Editing a minibinder against a PhzF family isomerase

The target was a PhzF family phenazine biosynthesis isomerase from Microbacterium: MSEIEHWTAFSDDPAGGNPAGVVRTAEGWSDERMQRTATDLGYAESAFATTDEDGTRRIRYFSPIAEVPFCGHATVATAAALAEREGDGRFVFETAVGGIEIETRSDDQGRLVSFTSVEPGAAELTPQTLDDLLALLGIDRDVLHPSYPPALAYGGNWHPLIVLAERSVFDAFTFDPGAARRLLDENGWPATIIVLWPESDTLWHARNIFPVGTVAEDPATGAAAAATGGYLRSRGLAPRRIRIRQGAHVGRPSVLDVDVTETGGIVVSGRAVRIR

The starting binder had 64 residues: RKEKAKELIKEYPNSEVLKAMLGLSVEEIEKVMKNLKKNGVPGSLRLKDEMKFYYEEVKEVLES

Computed backbone of the complex, before any changes:
Amino acid sequence: MSEIEHWTAFSDDPAGGNPAGVVRTAEGWSDERMQRTATDLGYAESAFATTDEDGTRRIRYFSPIAEVPFCGHATVATAAALAEREGDGRFVFETAVGGIEIETRSDDQGRLVSFTSVEPGAAELTPQTLDDLLALLGIDRDVLHPSYPPALAYGGNWHPLIVLAERSVFDAFTFDPGAARRLLDENGWPATIIVLWPESDTLWHARNIFPVGTVAEDPATGAAAAATGGYLRSRGLAPRRIRIRQGAHVGRPSVLDVDVTETGGIVVSGRAVRIR
Amino acid sequence: RKEKAKELIKEYPNSEVLKAMLGLSVEEIEKVMKNLKKNGVPGSLRLKDEMKFYYEEVKEVLES
Repeated sequence: MSEIEHWTAFSDDPAGGNPAGVVRTAEGWSDERMQRTATDLGYAESAFATTDEDGTRRIRYFSPIAEVPFCGHATVATAAALAEREGDGRFVFETAVGGIEIETRSDDQGRLVSFTSVEPGAAELTPQTLDDLLALLGIDRDVLHPSYPPALAYGGNWHPLIVLAERSVFDAFTFDPGAARRLLDENGWPATIIVLWPESDTLWHARNIFPVGTVAEDPATGAAAAATGGYLRSRGLAPRRIRIRQGAHVGRPSVLDVDVTETGGIVVSGRAVRIR
Repeated sequence: RKEKAKELIKEYPNSEVLKAMLGLSVEEIEKVMKNLKKNGVPGSLRLKDEMKFYYEEVKEVLES
């Protein structure tokens, strides 16, 4: 039975999180059918899972316009859809970028989906690159958080990362998407700009900037959460668990829980629920 | 047409949306853009806005 499902990842509320289409049983589907389905659904990405006779699970991902090699939130959504039918556990998916391991668990607040990142990293920004980022965001240096210097952070991709001291600045900044695109391209950064505000040691807020259109923010960015965890480890703040809130500025409030591990990959967890 | 497509890709080397659009017909691009609004989720609107950003230049390349 080839059921088309609608899920959101990194939220326990269907109105939040990062939505995806999910087809759990896409055995025998042509590329054309998968693409047409993703186009008709209109989500940013949809996932098409198959299980071989030997039990190997595979996921392919399509945007409304093309196949893409990987989508983290669609993988989370797929794992939740499978766990709903098969029970919680460990899922390994073969993808175009390699094998991805997801764990699911349930508690009195629902299902929690977790993945472990690659080995994280951090590096310094050059003074010129920092100036360019601040100019893009219209932010003076004196609003940067004094305890969390800007950096490049790695959790699978390199992200420039900036921490703000004041919520009002975090909520209010804007940027020109074309200028953001040029800056990311000039520096070879294929992923988001991470902008953070720590409400407390354990509750953080994130805005993840993609340089496209008039609404150039991602609702929930698992790779950026992993990179943030790596950044905090590099600051001597492991072990620690934090909660990251993201997506409010695009109307899809999301929660990413981050286990800032002392060694190995960063663990990122989130809820996932059906939308329809 | 190929040389003009390569020039446009060089201008926006990290845009996967641009590369995907250059692999479609103008009719296919227009159908996708028309349909993206019906779901109303932020990701769909973002993709539509990105396609609109490239649309005229891509159309010129595809019709050259």

The site on the target combined a strand bearing I65, loops around G42 and from F210 to V215, and helical residues including R181. It offered hydrophobic side chains, backbone groups and a few charges.

Every structure and binding change here was computed, and none was measured. Each variant was made by editing the template, meaning the best binder so far. The starting binder could not be placed reliably on the target, so its contacts were unknown.

The first variant combined P42→D and E50→Y in binder helix 4. Once these edits were introduced, the predicted interaction weakened. Trading a rigid proline for an acid, and an acid for an aromatic ring, left the placement uncertain, with no contacts to explain the loss.

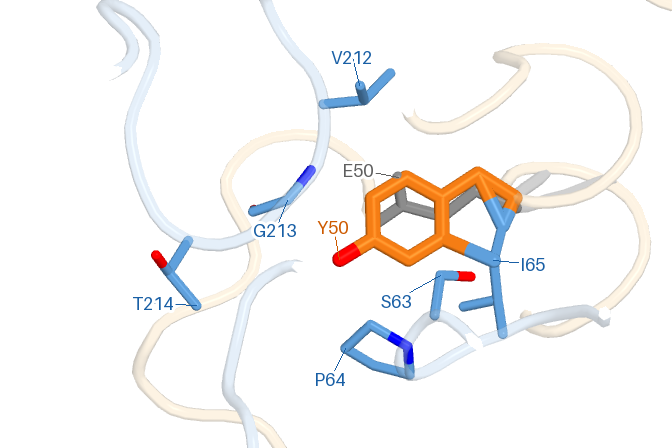
Binder E50→Y, with the old binder laid onto the new pose, shows the old side chain in gray, the new in orange, and target residues including I65 and V212 in blue. Dashes in these pictures mark polar contacts in a single prediction; the text counts only contacts that most of the models share.

F53→Y added a hydroxyl to a ring in the same helix. With it included, the binder was expected to track the template closely. No clear binding mode emerged, and the edit was dropped.

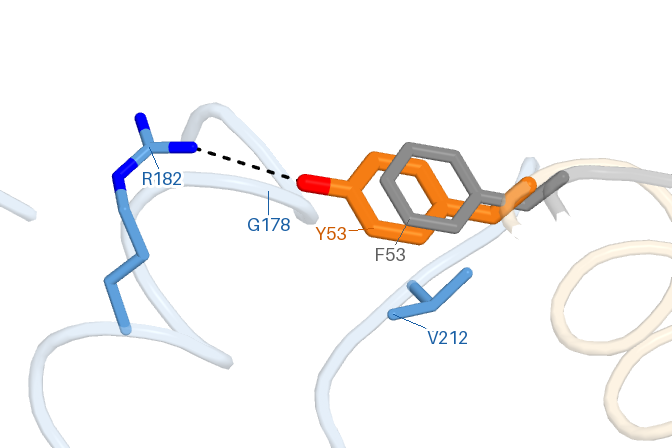
Binder F53→Y is shown with target G178, R182 and V212.

A20→M lengthened a small side chain in binder helix 2. The sequence containing it was modelled as binding more loosely. Methionine may have been too bulky, but without a dependable structure that was only a guess.

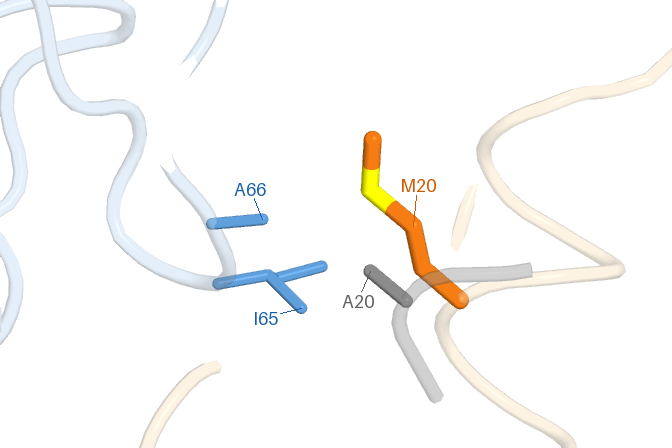
Binder A20→M is shown with target I65 and A66.

M51→I exchanged a flexible hydrophobic residue in helix 4 for a branched one. According to the prediction, this variant bound about as well as the template. Its position stayed unresolved, and methionine was retained.

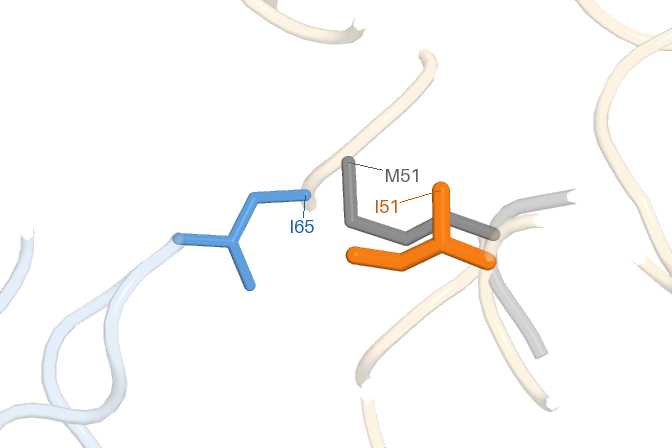
Binder M51→I is shown with target I65.

R46→N and E50→R removed one charge from helix 4 and reversed another. Once both were in place, the computed interaction weakened. There was still no trustworthy interface to suggest why.

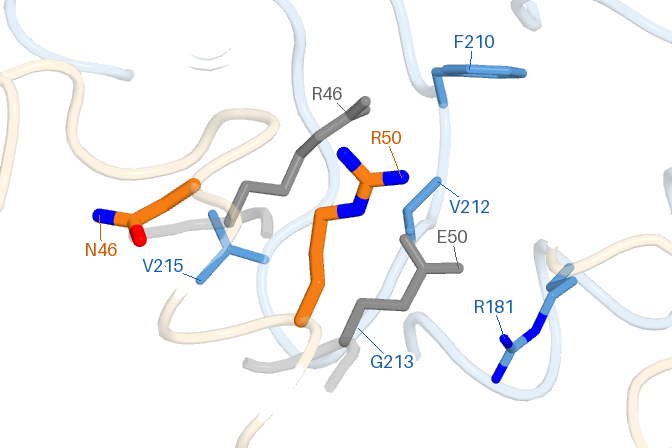
Binder R46→N and E50→R appear with target R181, F210 and V212.

D49→Q and E50→F replaced neighbouring acids in that helix with an amide and an aromatic ring. Carrying this pair, the binder was predicted to underperform the template. Its contacts remained unknown. Every variant lacking binder E50 had now lost ground, though always alongside another edit.

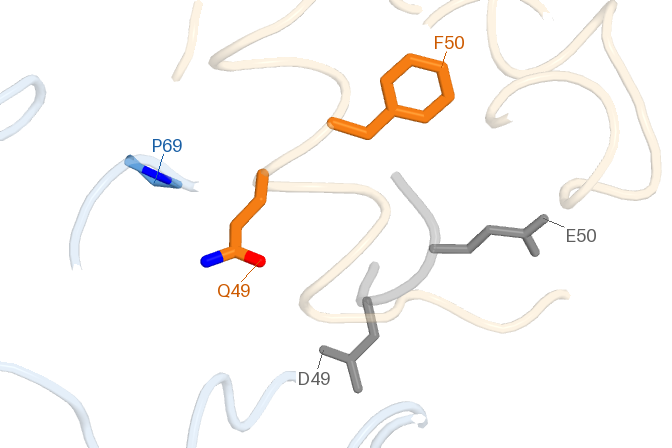
Binder D49→Q and E50→F appear with target P69, the old binder laid onto the new pose.

N39→V replaced a polar amide in helix 3 with a small hydrophobic branch. This sequence bound far more tightly in the prediction. The binder now took a defined position, with its V39 resting against target G42. Glycine leaves its backbone accessible, and valine plausibly covered that surface without the cost of burying an amide. This variant became the template, and its contacts could now be read.

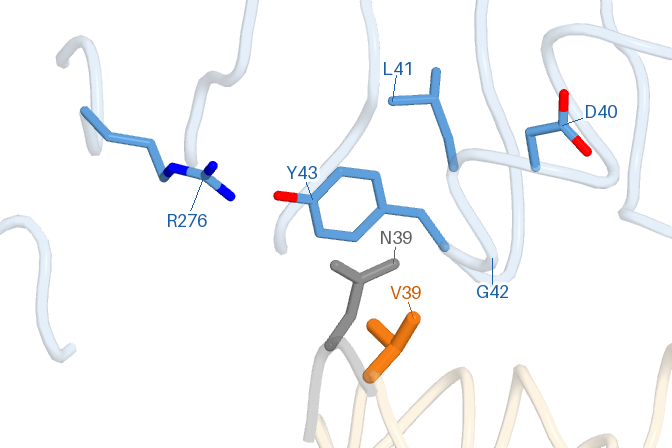
Binder N39→V is shown with target D40, L41, G42 and Y43.

G43→S added a small side chain in helix 4, where the binder's glycine had just grazed target A44. According to the prediction, this variant bound far worse than the template. The defined placement vanished, suggesting that the helix lay too close to the target to admit even serine.

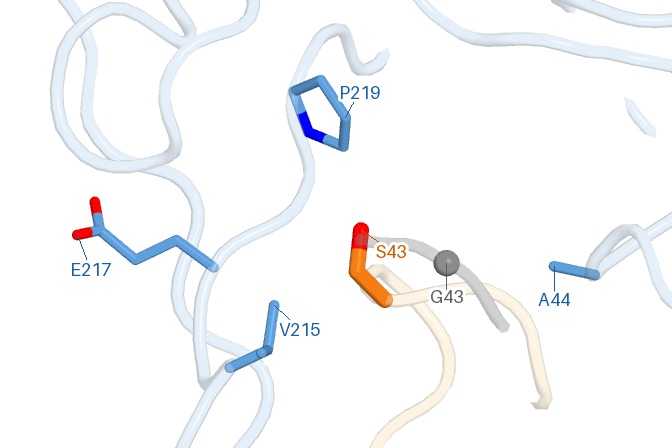
Binder G43→S, laid onto the template's pose, appears with target A44, V215 and P219.

G43→Y put a ring at that same position, while R46→M removed a binder arginine that had lain against target F210 and V212 and formed a salt bridge with target D218. Once these edits were made, the modelled interaction weakened sharply. No reliable arrangement remained. Crowding, the lost charge pair, or both could have been responsible.

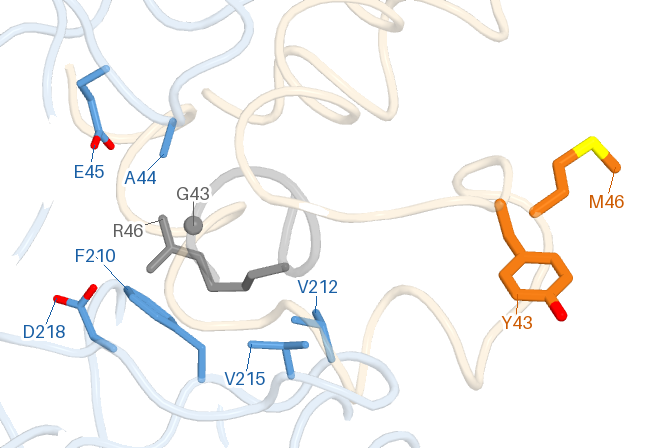
Binder G43→Y and R46→M, laid onto the template's pose, appear with target A44, F210, V212 and D218.

N14→H, in a binder loop, came with S44→K in helix 4. The old residues had hydrogen bonded to the target backbone at D185 and G42, respectively. With both edits included, the binder was expected to fall far short of the template. Its placement became uncertain. Lysine was probably too long to reproduce serine's close bond, although the histidine may also have mattered.

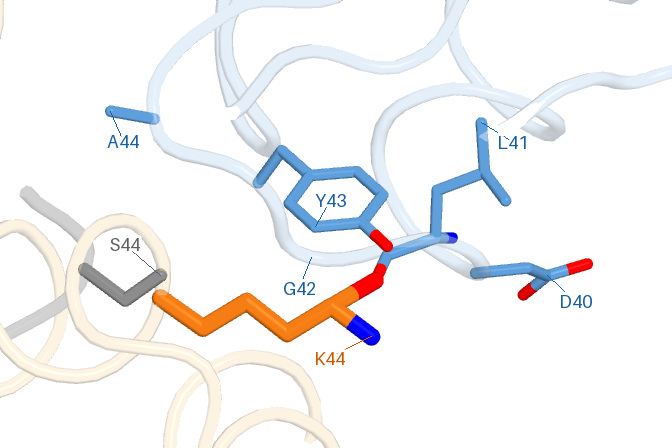
Binder S44→K is shown with target G42, Y43 and A44.

V39→F enlarged the binder residue touching target G42, and L45→I reshaped the one touching target V215. The resulting sequence was predicted to bind much more loosely. It had no settled position, although both edits preserved hydrophobic character. Shape therefore seemed to matter at one or both spots.

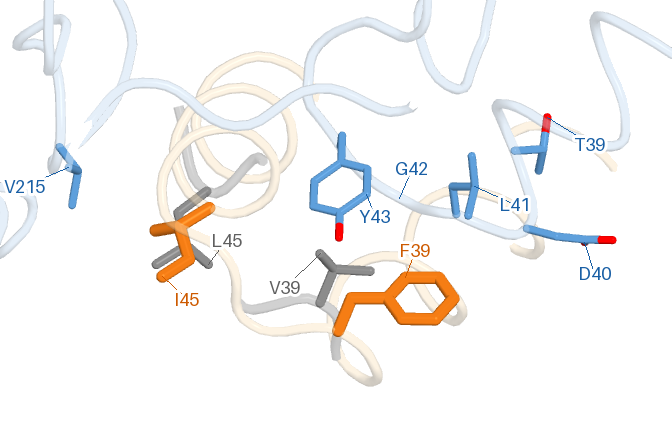
Binder V39→F and L45→I appear with target G42, Y43 and V215.

R46→F replaced the arginine paired with target D218, and D49→E lengthened an acid that had nestled against target V212 and G213, hydrogen bonding to both the backbone and side chain of target T214. By the prediction, this variant bound far worse than the template. Its contacts could not be assigned. Phenylalanine could not supply a salt bridge, and glutamate may have overshot the loop.

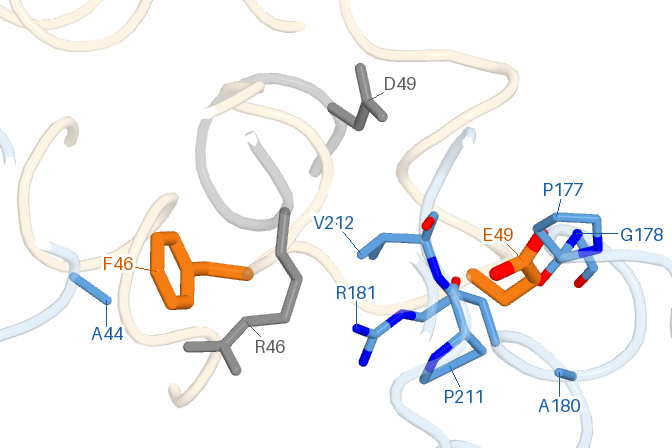
Binder R46→F and D49→E, laid onto the template's pose, appear with target A44, R181 and V212.

E50→G removed a helix 4 side chain that had formed a salt bridge with target R181 and leaned on target V212. Once glycine was introduced, the predicted interaction weakened greatly. The binder lost its defined position. This single edit pointed to the value of the glutamate's contacts, though glycine could also have loosened the helix.

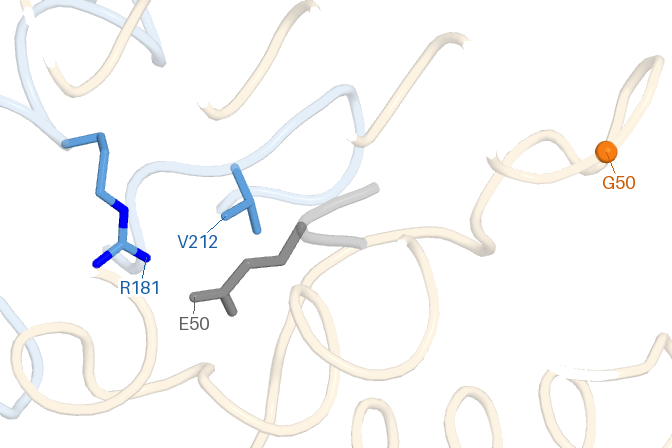
Binder E50→G, laid onto the template's pose, appears with target R181 and V212.

G43→M placed a flexible hydrophobic chain where the binder had brushed target A44. With methionine there, the binder was expected to trail the template by a wide margin. It could no longer be placed with confidence. Polar and hydrophobic replacements had now fared alike, which suggested a lack of room.

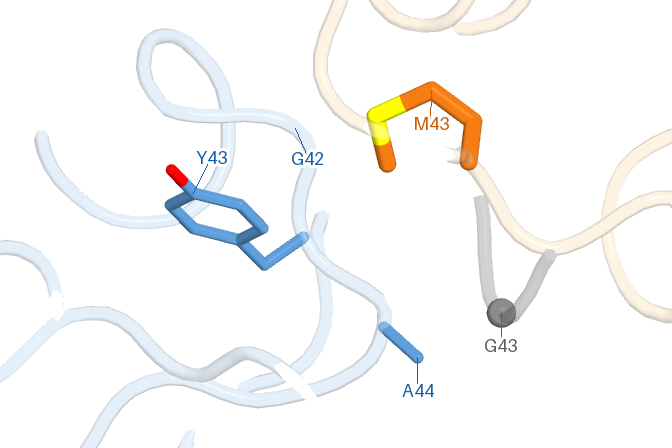
Binder G43→M, laid onto the template's pose, appears with target G42, Y43 and A44.

N14→E and L24→F changed two binder loop residues, the first bonded to the backbone of target D185 and the second resting on target I65. The sequence containing them bound much more loosely in the model. No clear interface survived. Glutamate might have been repelled by target D185, but its effect could not be separated from that of the new ring.

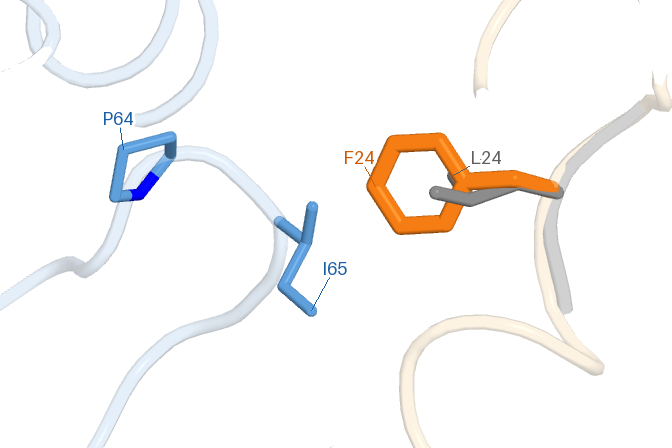
Binder L24→F, laid onto the template's pose, appears with target P64 and I65.

A20→Q replaced an alanine touching target I65, while R46→K changed the basic residue beside target F210, V212 and D218. According to the prediction, this variant bound far worse than the template. Its placement was unresolved. Glutamine may have crowded a hydrophobic contact, or lysine may have been a poor substitute for arginine's broad, flat tip.

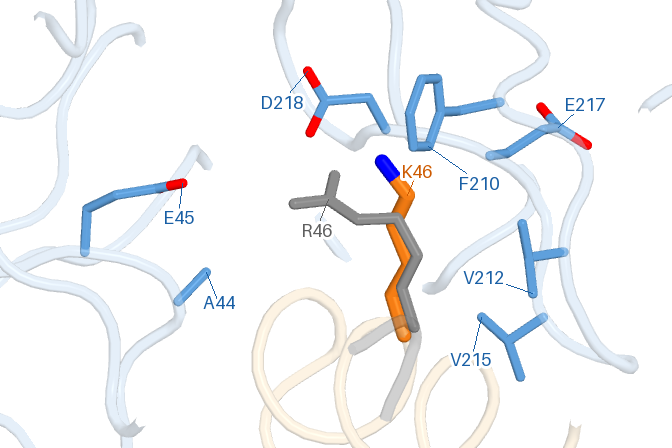
Binder R46→K is shown with target F210, V212 and D218.

D49→Q, now alone, replaced the binder acid bonded to target T214 with a longer, neutral amide. Once it was introduced, the computed interaction weakened greatly. The binder still had a defined position, but its glutamine only skimmed target G213, T214 and V215, without the aspartate's hydrogen bonds. Binder E50 also lost its salt bridge to target R181, and binder N14 switched from the backbone of target D185 to its side chain. The short aspartate apparently both gripped the loop and kept nearby contacts aligned.

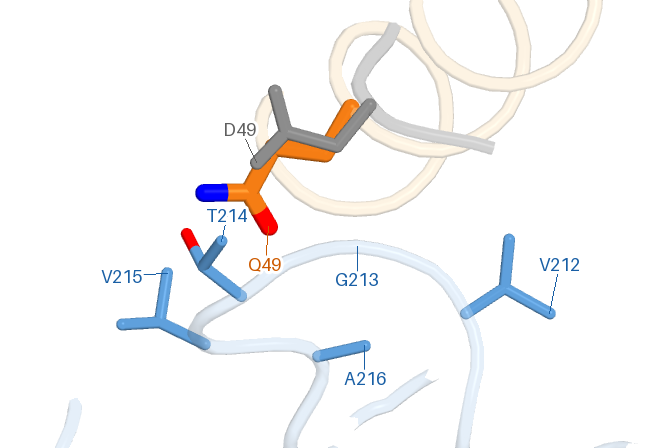
Binder D49→Q is shown with target G213, T214 and V215.

L24→Y changed the loop leucine resting on target I65, and K37→E reversed a helix 3 charge that had no lasting contact with the target. With these included, the binder was predicted to outbind the template. Binder Y24 still lay against target I65 and added a hydrogen bond to its backbone, while binder E37 remained without a steady partner. Tyrosine's pairing of a ring with a hydroxyl offered a plausible reason, but neither edit was tested alone. Both were carried forward.

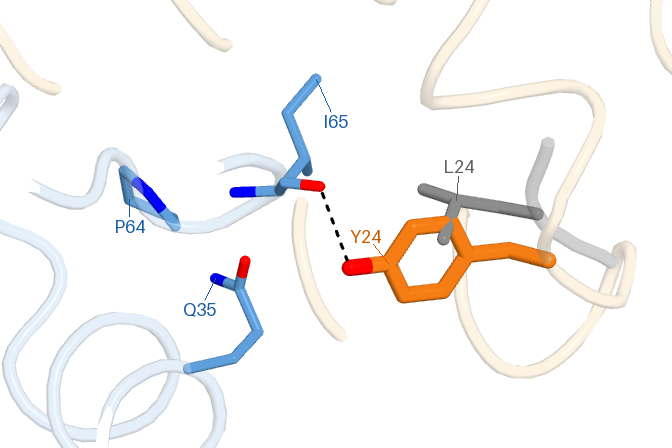
Binder L24→Y is shown with target Q35, P64 and I65.

The best design overall carried L24→Y, K37→E and N39→V, and was predicted to bind far better than the start: RKEKAKELIKEYPNSEVLKAMLGYSVEEIEKVMKNLEKVGVPGSLRLKDEMKFYYEEVKEVLES

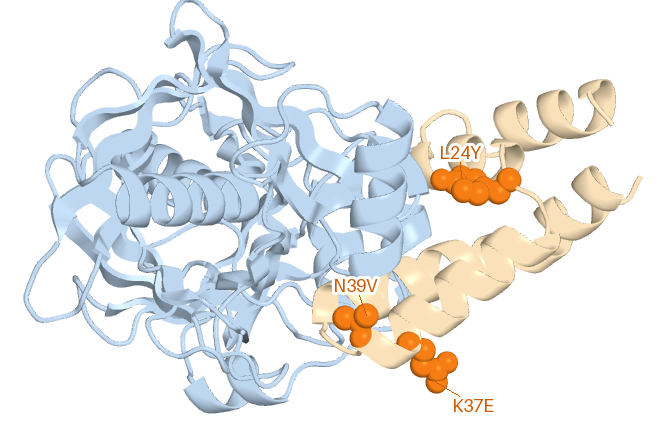
The final complex shows the target in pale blue and the binder in pale orange, with side chains that differ from the start as orange spheres.

So what did this target want from a binder? Around target P64 and I65, the predictions favored a hydrophobic cover. Binder V17, A20, Y24, V32 and M51 gathered on the isoleucine, with the tyrosine also bonding to its backbone, while binder L36 and L47 met the proline.

Along target T39 to A44, they favored compact residues. Binder V39, the only edit that gave a large predicted gain by itself, lay against target G42 and Y43. Binder V41 touched target P19 and Y43, binder N35 and S44 bonded to the target backbone, and binder G43 seemed to permit a close approach.

At the target loop from F210 to V215, they favored the existing face of binder helix 4: P42 and L45 for hydrophobic contact, R46 against target F210, the short acid D49 bonded to target T214, and E50 paired with target R181. The salt bridge to target D218 was not among the final contacts. Above all, the predictions argued against adding a side chain at binder position 43 or giving up the acids at 49 and 50. Less certainly, since those edits came in pairs, they also discouraged bulk at binder positions 39 and 44 and replacement of binder R46.